# Side-chain substitutions in a minibinder against peroxynitrite isomerase

This site on peroxynitrite isomerase from Actinomycetes poses a mixed chemical problem. Leucine, alanine and proline lie on helical stretches, flanked by loops that present carboxylates, arginines and exposed backbone. A binder must cover the nonpolar surface while compensating the polar groups from which it displaces water.

Target sequence: MSEADSPDSVTNPTPDTTDLRTGEPLNDRLLAVLPLVGRWRGAGHGVVPSTGVEFQYGQEVTFAHDGRPFLVYQSRSWLQDINNEVIRQAQRETGFWRCGPGEDDIEALITTIVGVSLLHTGRAGDLHWELESVSSQSTPTAERVGGERRFYALRGEDLFYATELAPIDPATGLPGEFSPHLNASLQRI

Starting minibinder, 64 residues: MKSFEEIYDEMDPNVRRLFEIFNESDEKTRIRILYLLRSYDGFEEFVRLLSAFNPNTSDLLKLI

Predicted complex (target, then binder):
């Protein structure tokens, strides 16, 4: 058994990393999402789709890897008042951004604490990434979601993103129109 | 000022791998590499090395 196959390497799972210098080298399929790797923190603005009520939030996002062709995605947010004071914890979501088989192809699986899981497909541009849902599943107690779109872009020091949601039209059972949901500006930390 | 050999030999192995990928990559991959690496110590030395092998590096830096 070679040193690469030693029992210690099998029994100690590779930790995730957000730092280029530590852990496994980045998988070549992840070159499409390379600039996203890291930890990000900032603030955003949202609109509750059913009521139109606007709110502000702070957020921390991580994109980590373990040397395989996917990113481990995590997001935590909290509501803020107009003075940027924390009101309470808000959302969590987690999942995986899988890369391949095409050079710029992305699949993202994202599960949220509001009881919704979404499968997205997407494409990488130079410093921007677009995702659109191809399916959603809701728990029995969660609101149904007709679809979601996500746009991420890097500009200067900042990661910007914006999302849109579509409801389920109760008359047809089909997705309705997309409308703006969230937008944020995050800085690498 | 370090020589190019010193810069290359002293890189973290994962950073050195990105230098090697940069040399064989298209513009979009080069931009992505530069964007990530500019948050790391030693970016100026990395750019010096890249510029020696890739004269258009300064033009790419304007895009990030």
């Amino acid at each position: 058994m070679s040193e690469a196959d030693s029992p210690d390497s099998v029994t100690n799972p590779t930790p995730d990393t957000t730092d280029l210098r530590t852990g496994e080298p980045l998988n070549d399929r992840l070159l499409a999402v390379l600039p996203l790797v890291g930890r990000w923190r900032g603030a955003g603005h949202g609109v509750v789709p059913s009521t139109g009520v606007e709110f502000q939030y702070g957020q921390e996002v991580t994109f980590a890897h373990d040397g395989r062709p996917f990113l481990v995605y995590q997001s935590r947010s909290w509501l803020q008042d107009i003075n940027n004071e924390v009101i309470r914890q808000a959302q969590r979501e987690t999942g995986f951004w899988r890369c391949g088989p095409g050079e710029d192809d992305i699949e993202a699986l994202i599960t949220t604490i509001v009881g919704v899981s979404l499968l997205h497909t997407g494409r990488a541009g130079d410093l921007h990434w677009e995702l659109e849902s191809v399916s959603s599943q809701s728990t029995p107690t969660a609101e149904r979601v007709g679809g979601e779109r996500r746009f991420y872009a890097l500009r200067g020091e900042d990661l910007f993103y914006a999302t849109e949601l579509a409801p389920i039209d109760p008359a047809t059972g089909l997705p309705g129109e997309f409308s703006p949901h969230l937008n944020a500006s995050l800085q690498r930390i | 000022m370090k020589s190019f050999e010193e810069i290359y030999d002293e890189m973290d192995p994962n950073v050195r791998r990105l230098f090697e990928i940069f040399n064989e990559s298209d513009e979009k991959t080069r931009i992505r590499i530069l964007y990530l690496l500019r948050s790391y110590d030693g970016f100026e030395e990395f750019v010096r090395l890249l510029s020696a092998f890739n004269p258009n590096t300064s033009d790419l830096l304007k895009l990030i």

All structures and binding outcomes here are computed predictions, not experimental measurements. Each variant is compared with its parent, the best design up to that point, and a substitution is carried forward only where stated.

## R to K at position 38

Binder R38, in helix 3, hydrogen-bonds to the backbone of target G156. With lysine here, the binder should bind about as avidly as the parent. K38 instead forms a salt bridge with target E157, apparently an even exchange of polar interactions.

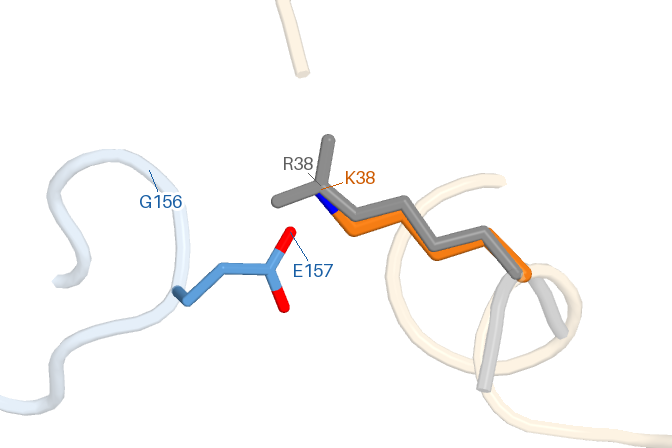
R to K at position 38 beside target G156 and E157, with the old side chain gray, the new one orange and target residues blue. Throughout, dashed lines are the polar contacts of just the one model drawn; the text follows the consensus of the predictions, so the two can differ.

## I to W at position 31

Binder I31, also in helix 3, rests against target L127. With tryptophan, predicted binding deteriorates. W31 finds no lasting partner, binder Y35 loses its contacts with target G156, and binder Y40 loses its hydrogen bond to target D19. The bulky indole may displace the helix.

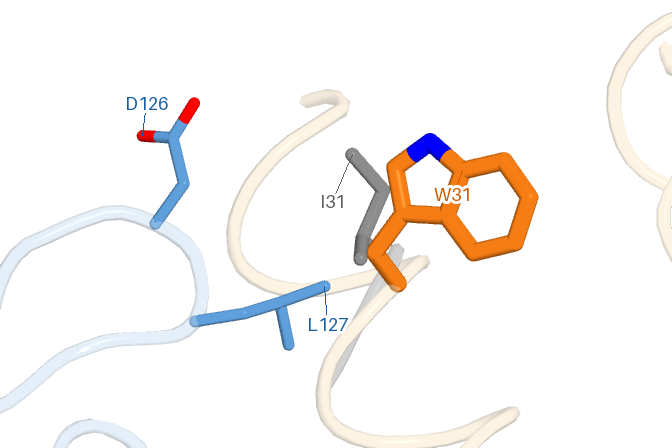
I to W at position 31, with target D126 and L127.

## D to K at position 26

Binder D26 sits in a loop near the like-charged target E103. Reversing its charge is a probable wash in the prediction. K26 makes no persistent target contact, suggesting that the original repulsion costs little.

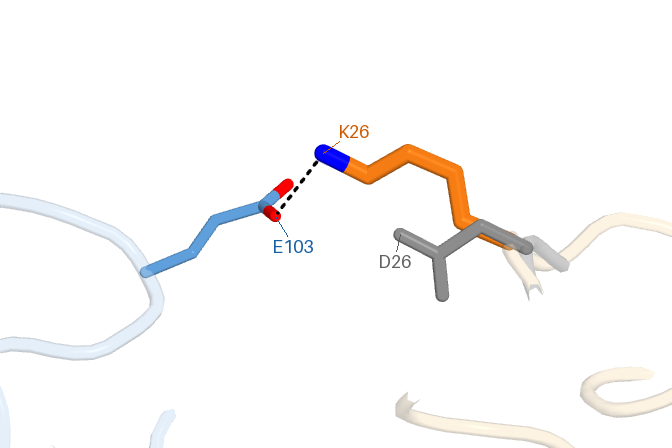
D to K at position 26, with target E103.

## V to L at position 15

Binder V15, in helix 2, has no consistent contact with the target. The leucine variant shows a gain in predicted affinity and becomes the parent. L15 reaches target R21, probably because its extra carbon spans the gap to the nonpolar stem of the arginine.

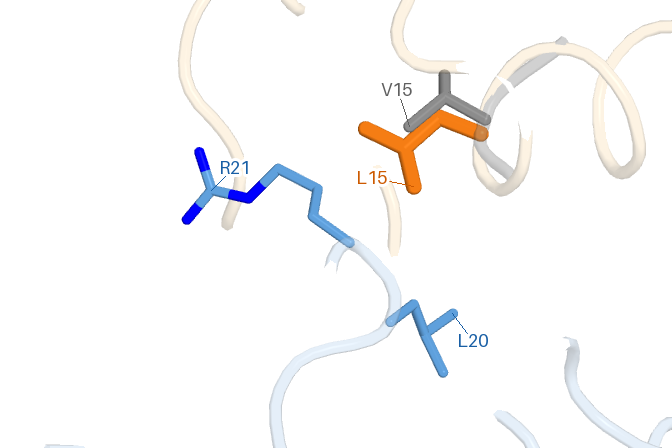
V to L at position 15, with target L20 and R21.

## I to V at position 33

Binder I33, in helix 3, lies against target L34. The valine variant is predicted to underperform the parent by a wide margin. V33 only grazes L34, and binder R17 loses hold of target P25 and L26, although contacts appear elsewhere. Removing a methyl group plausibly loosens the hydrophobic fit and shifts the binder.

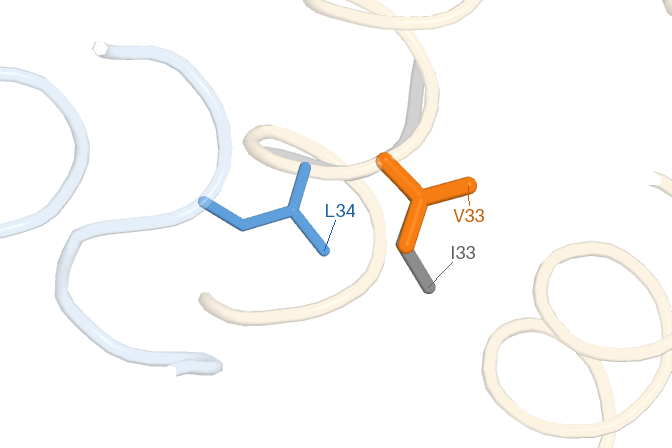
I to V at position 33, with target L34.

## L to F at position 36

Binder L36, in helix 3, touches target L20 and L34. Bearing phenylalanine, the binder is expected to bind with essentially unchanged strength. F36 keeps both partners and adds target V37, but among other rearrangements binder I33 parts from target L34. Gains and losses may cancel.

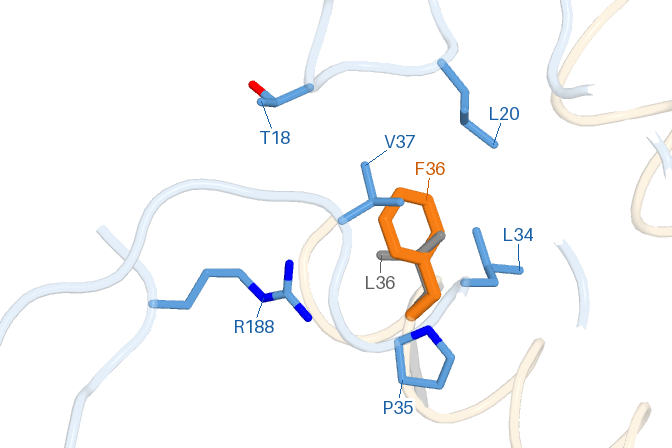
L to F at position 36, with target residues including L20, L34 and V37.

## T to K at position 29

Binder T29, early in helix 3, contacts target L31. With lysine, the binder should bind less avidly than the parent. Yet K29 retains L31 and adds a salt bridge to target E103, while further contacts form elsewhere. The contacts do not explain the loss.

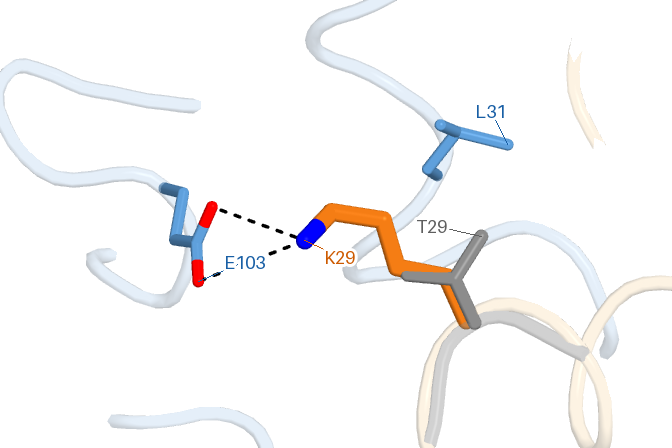
T to K at position 29, with target L31 and E103.

## T to N at position 29

The same binder threonine, against target L31, now becomes asparagine. Predicted binding holds steady. N29 keeps that contact and hydrogen-bonds to target E103, a gain possibly offset by losses such as the bond from binder R17 to the backbone of target L26.

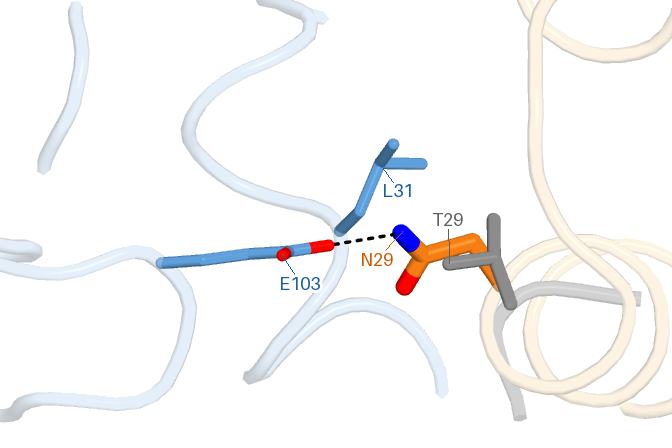
T to N at position 29, with target L31 and E103.

## K to D at position 28

Binder K28, in helix 3, forms salt bridges with target E103 and D104 and leans on D126. Aspartate here is predicted to cause a severe impairment. The bridges vanish, and the new carboxylate lies against target D126. Attraction to this acidic patch has probably turned into repulsion.

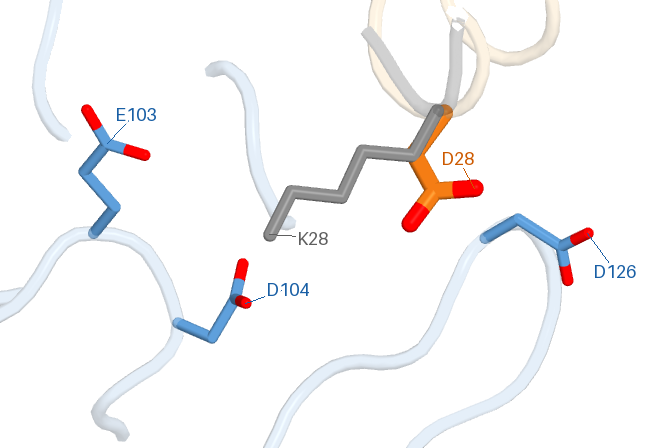
K to D at position 28, with target E103, D104 and D126.

## D to E at position 59

Binder D59, in helix 5, has no regular target partner. The glutamate variant shows no appreciable change in computed affinity. E59 also stays clear of the target, as expected for a conservative change away from the interface.

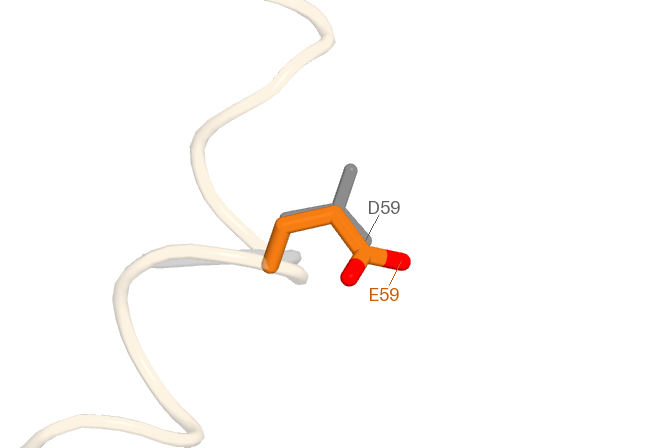
D to E at position 59, with no target residue near enough to draw.

## R to W at position 32

Binder R32, in helix 3, lies across target A32 and P35, pairs with D104, and hydrogen-bonds to the backbone of G125 and D126. The tryptophan variant is predicted to fall far short of the parent. It cannot be placed reliably on the target, so its contacts are unknown. A rigid, neutral indole presumably cannot replace the reach, charge and hydrogen-bond donors of arginine.

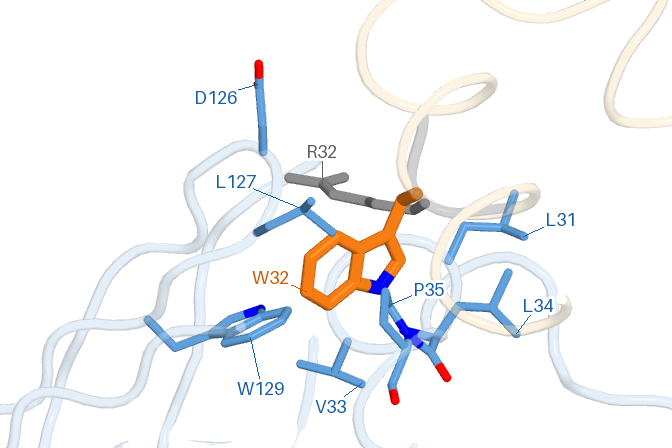
R to W at position 32, overlaid on the parent's pose, with target residues including P35, D126 and L127.

## R to D at position 17

Binder R17, in helix 2, touches target P25, bonds to the backbone of L26 and forms a salt bridge with target D28. Bearing aspartate, the binder is modelled to bind about as strongly as before. D17 merely brushes P25, so the arginine's interactions seem to contribute little, perhaps because water competes for them.

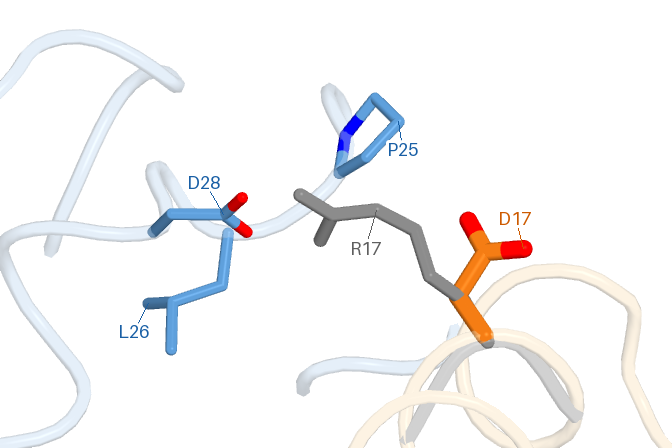
R to D at position 17, with target P25, L26 and D28.

## L to R at position 36

Binder L36 makes nonpolar contact with target L20 and L34. With arginine, the binder should bind more avidly, and this variant becomes the parent. R36 keeps both leucine contacts, reaches target P35 and R188, and hydrogen-bonds to the backbone of target T18 and V37. Its stem appears to stand in for leucine while its tip makes bonds that neither leucine nor phenylalanine can offer. These probably outweigh the nearby positive charge of R188.

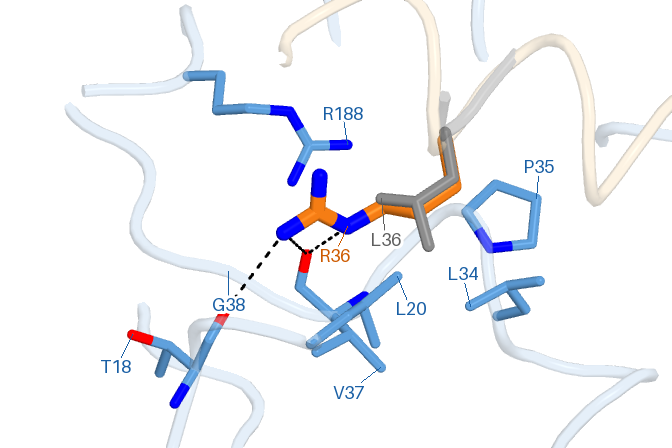
L to R at position 36, with target residues including T18, L20, L34, V37 and R188.

## R to K at position 17

In this parent, binder R17 engages the backbone of target L26 and the carboxylate of target D28. With lysine, modelled binding holds steady. K17 reproduces both interactions, and the result agrees with this position's tolerance of aspartate.

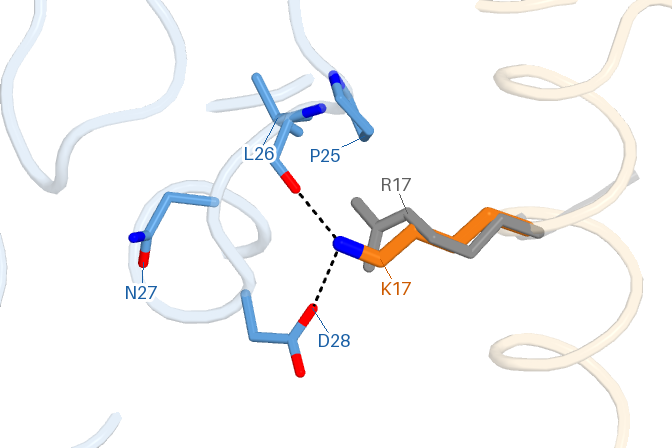
R to K at position 17, with target P25, L26, N27 and D28.

## E to N at position 27

Binder E27 belongs to helix 3 but has no sustained target contact. Asparagine is predicted to make little difference. N27 likewise finds no partner, so the lost charge probably lies outside the binding face.

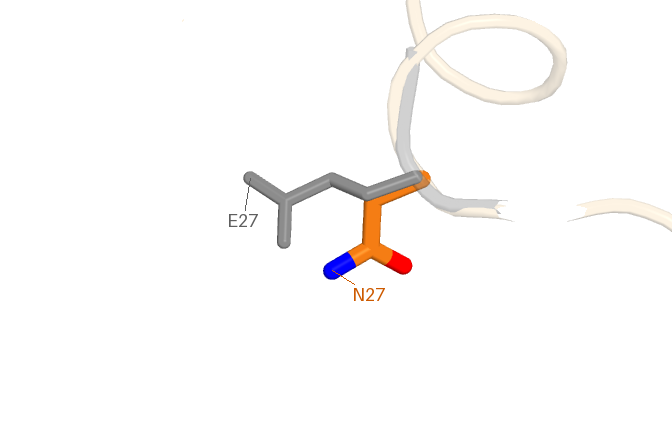
E to N at position 27, with no target residue near enough to draw.

## L to W at position 15

Binder L15 now nestles against target L20 and R21. The tryptophan variant shows a large loss in predicted affinity. W15 touches the same residues, but binder N14 loses its hydrogen bond to target L20, and binder T29 and Y40 lose packing against target L31 and D19, respectively. The ring may be too large for a space that leucine fills and valine leaves open.

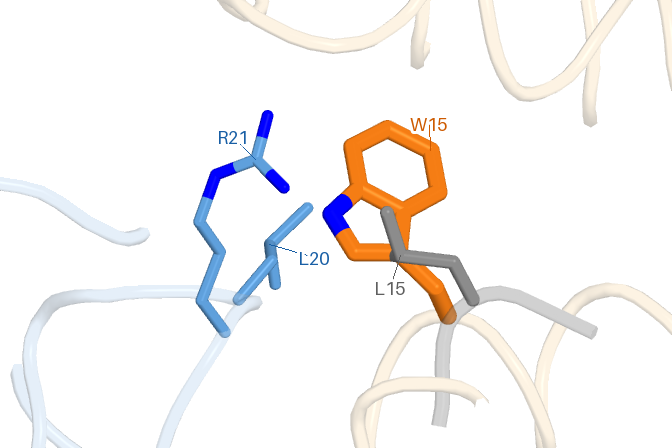
L to W at position 15, with target L20 and R21.

## S to T at position 3

Binder S3, in the N-terminal loop, does not consistently meet the target. The threonine variant roughly matches the parent in predicted binding. T3 gains no contact, and its added methyl group is presumably too remote to matter.

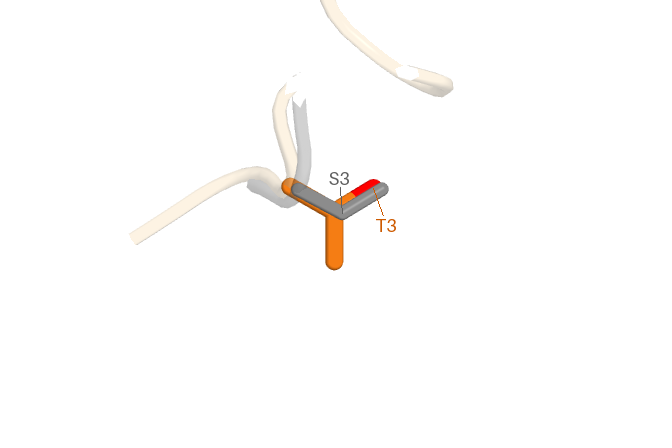
S to T at position 3, with no target residue near enough to draw.

## R to K at position 38, alongside R36

Binder R38 still hydrogen-bonds to the backbone of target G156. Bearing lysine in this background, the binder is expected to bind with much the same strength. K38 again trades that bond for a salt bridge with target E157, apparently of similar worth.

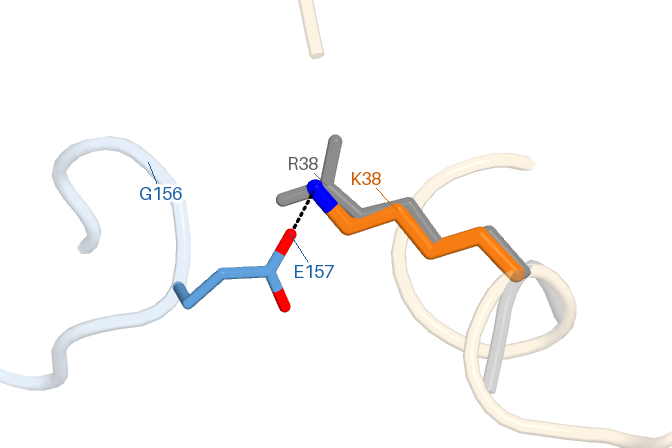
R to K at position 38, with target G156 and E157.

## The resulting design and the target's preferences

The best design carries V to L at position 15 and L to R at position 36. It is predicted to bind far better than the starting design, with a confidently modelled interface.

Final sequence: MKSFEEIYDEMDPNLRRLFEIFNESDEKTRIRILYRLRSYDGFEEFVRLLSAFNPNTSDLLKLI

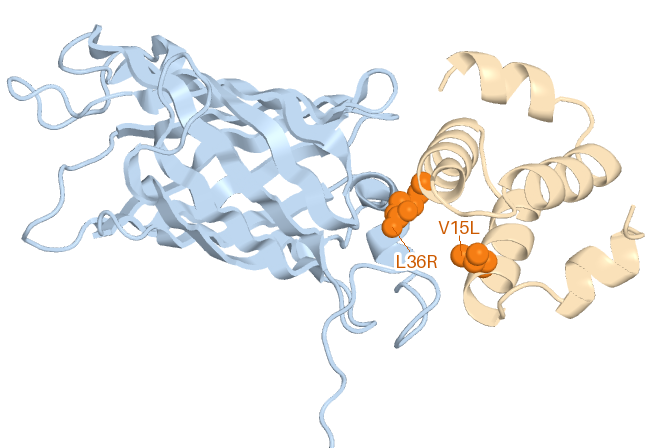
The final complex, with the target pale blue, the binder pale orange and the substituted side chains at positions 15 and 36 as orange spheres.

The predictions favor an interface centred on binder helix 3, combining positive charge with closely fitted aliphatic groups. Lysine at position 28 and arginine at 32 suit the acidic patch around target D104. Arginine at 36 both covers target leucines and bonds to exposed backbone. Medium-sized nonpolar residues are preferred elsewhere: isoleucine at 31 and 33, and leucine at 15 in helix 2. Binder N14, Y35 and Y40 also make hydrogen bonds and packing contacts, although no substitution tests them directly.

The predictions argue against tryptophan at binder positions 15, 31 and 32, an acid at 28, the shorter valine at 33, and lysine at 29. Positions 3, 17, 26, 27, 38 and 59 tolerate the substitutions tried. An added salt bridge alone does not promise better predicted binding: the favored substitutions extend nonpolar contact, in one case with backbone hydrogen bonds as well.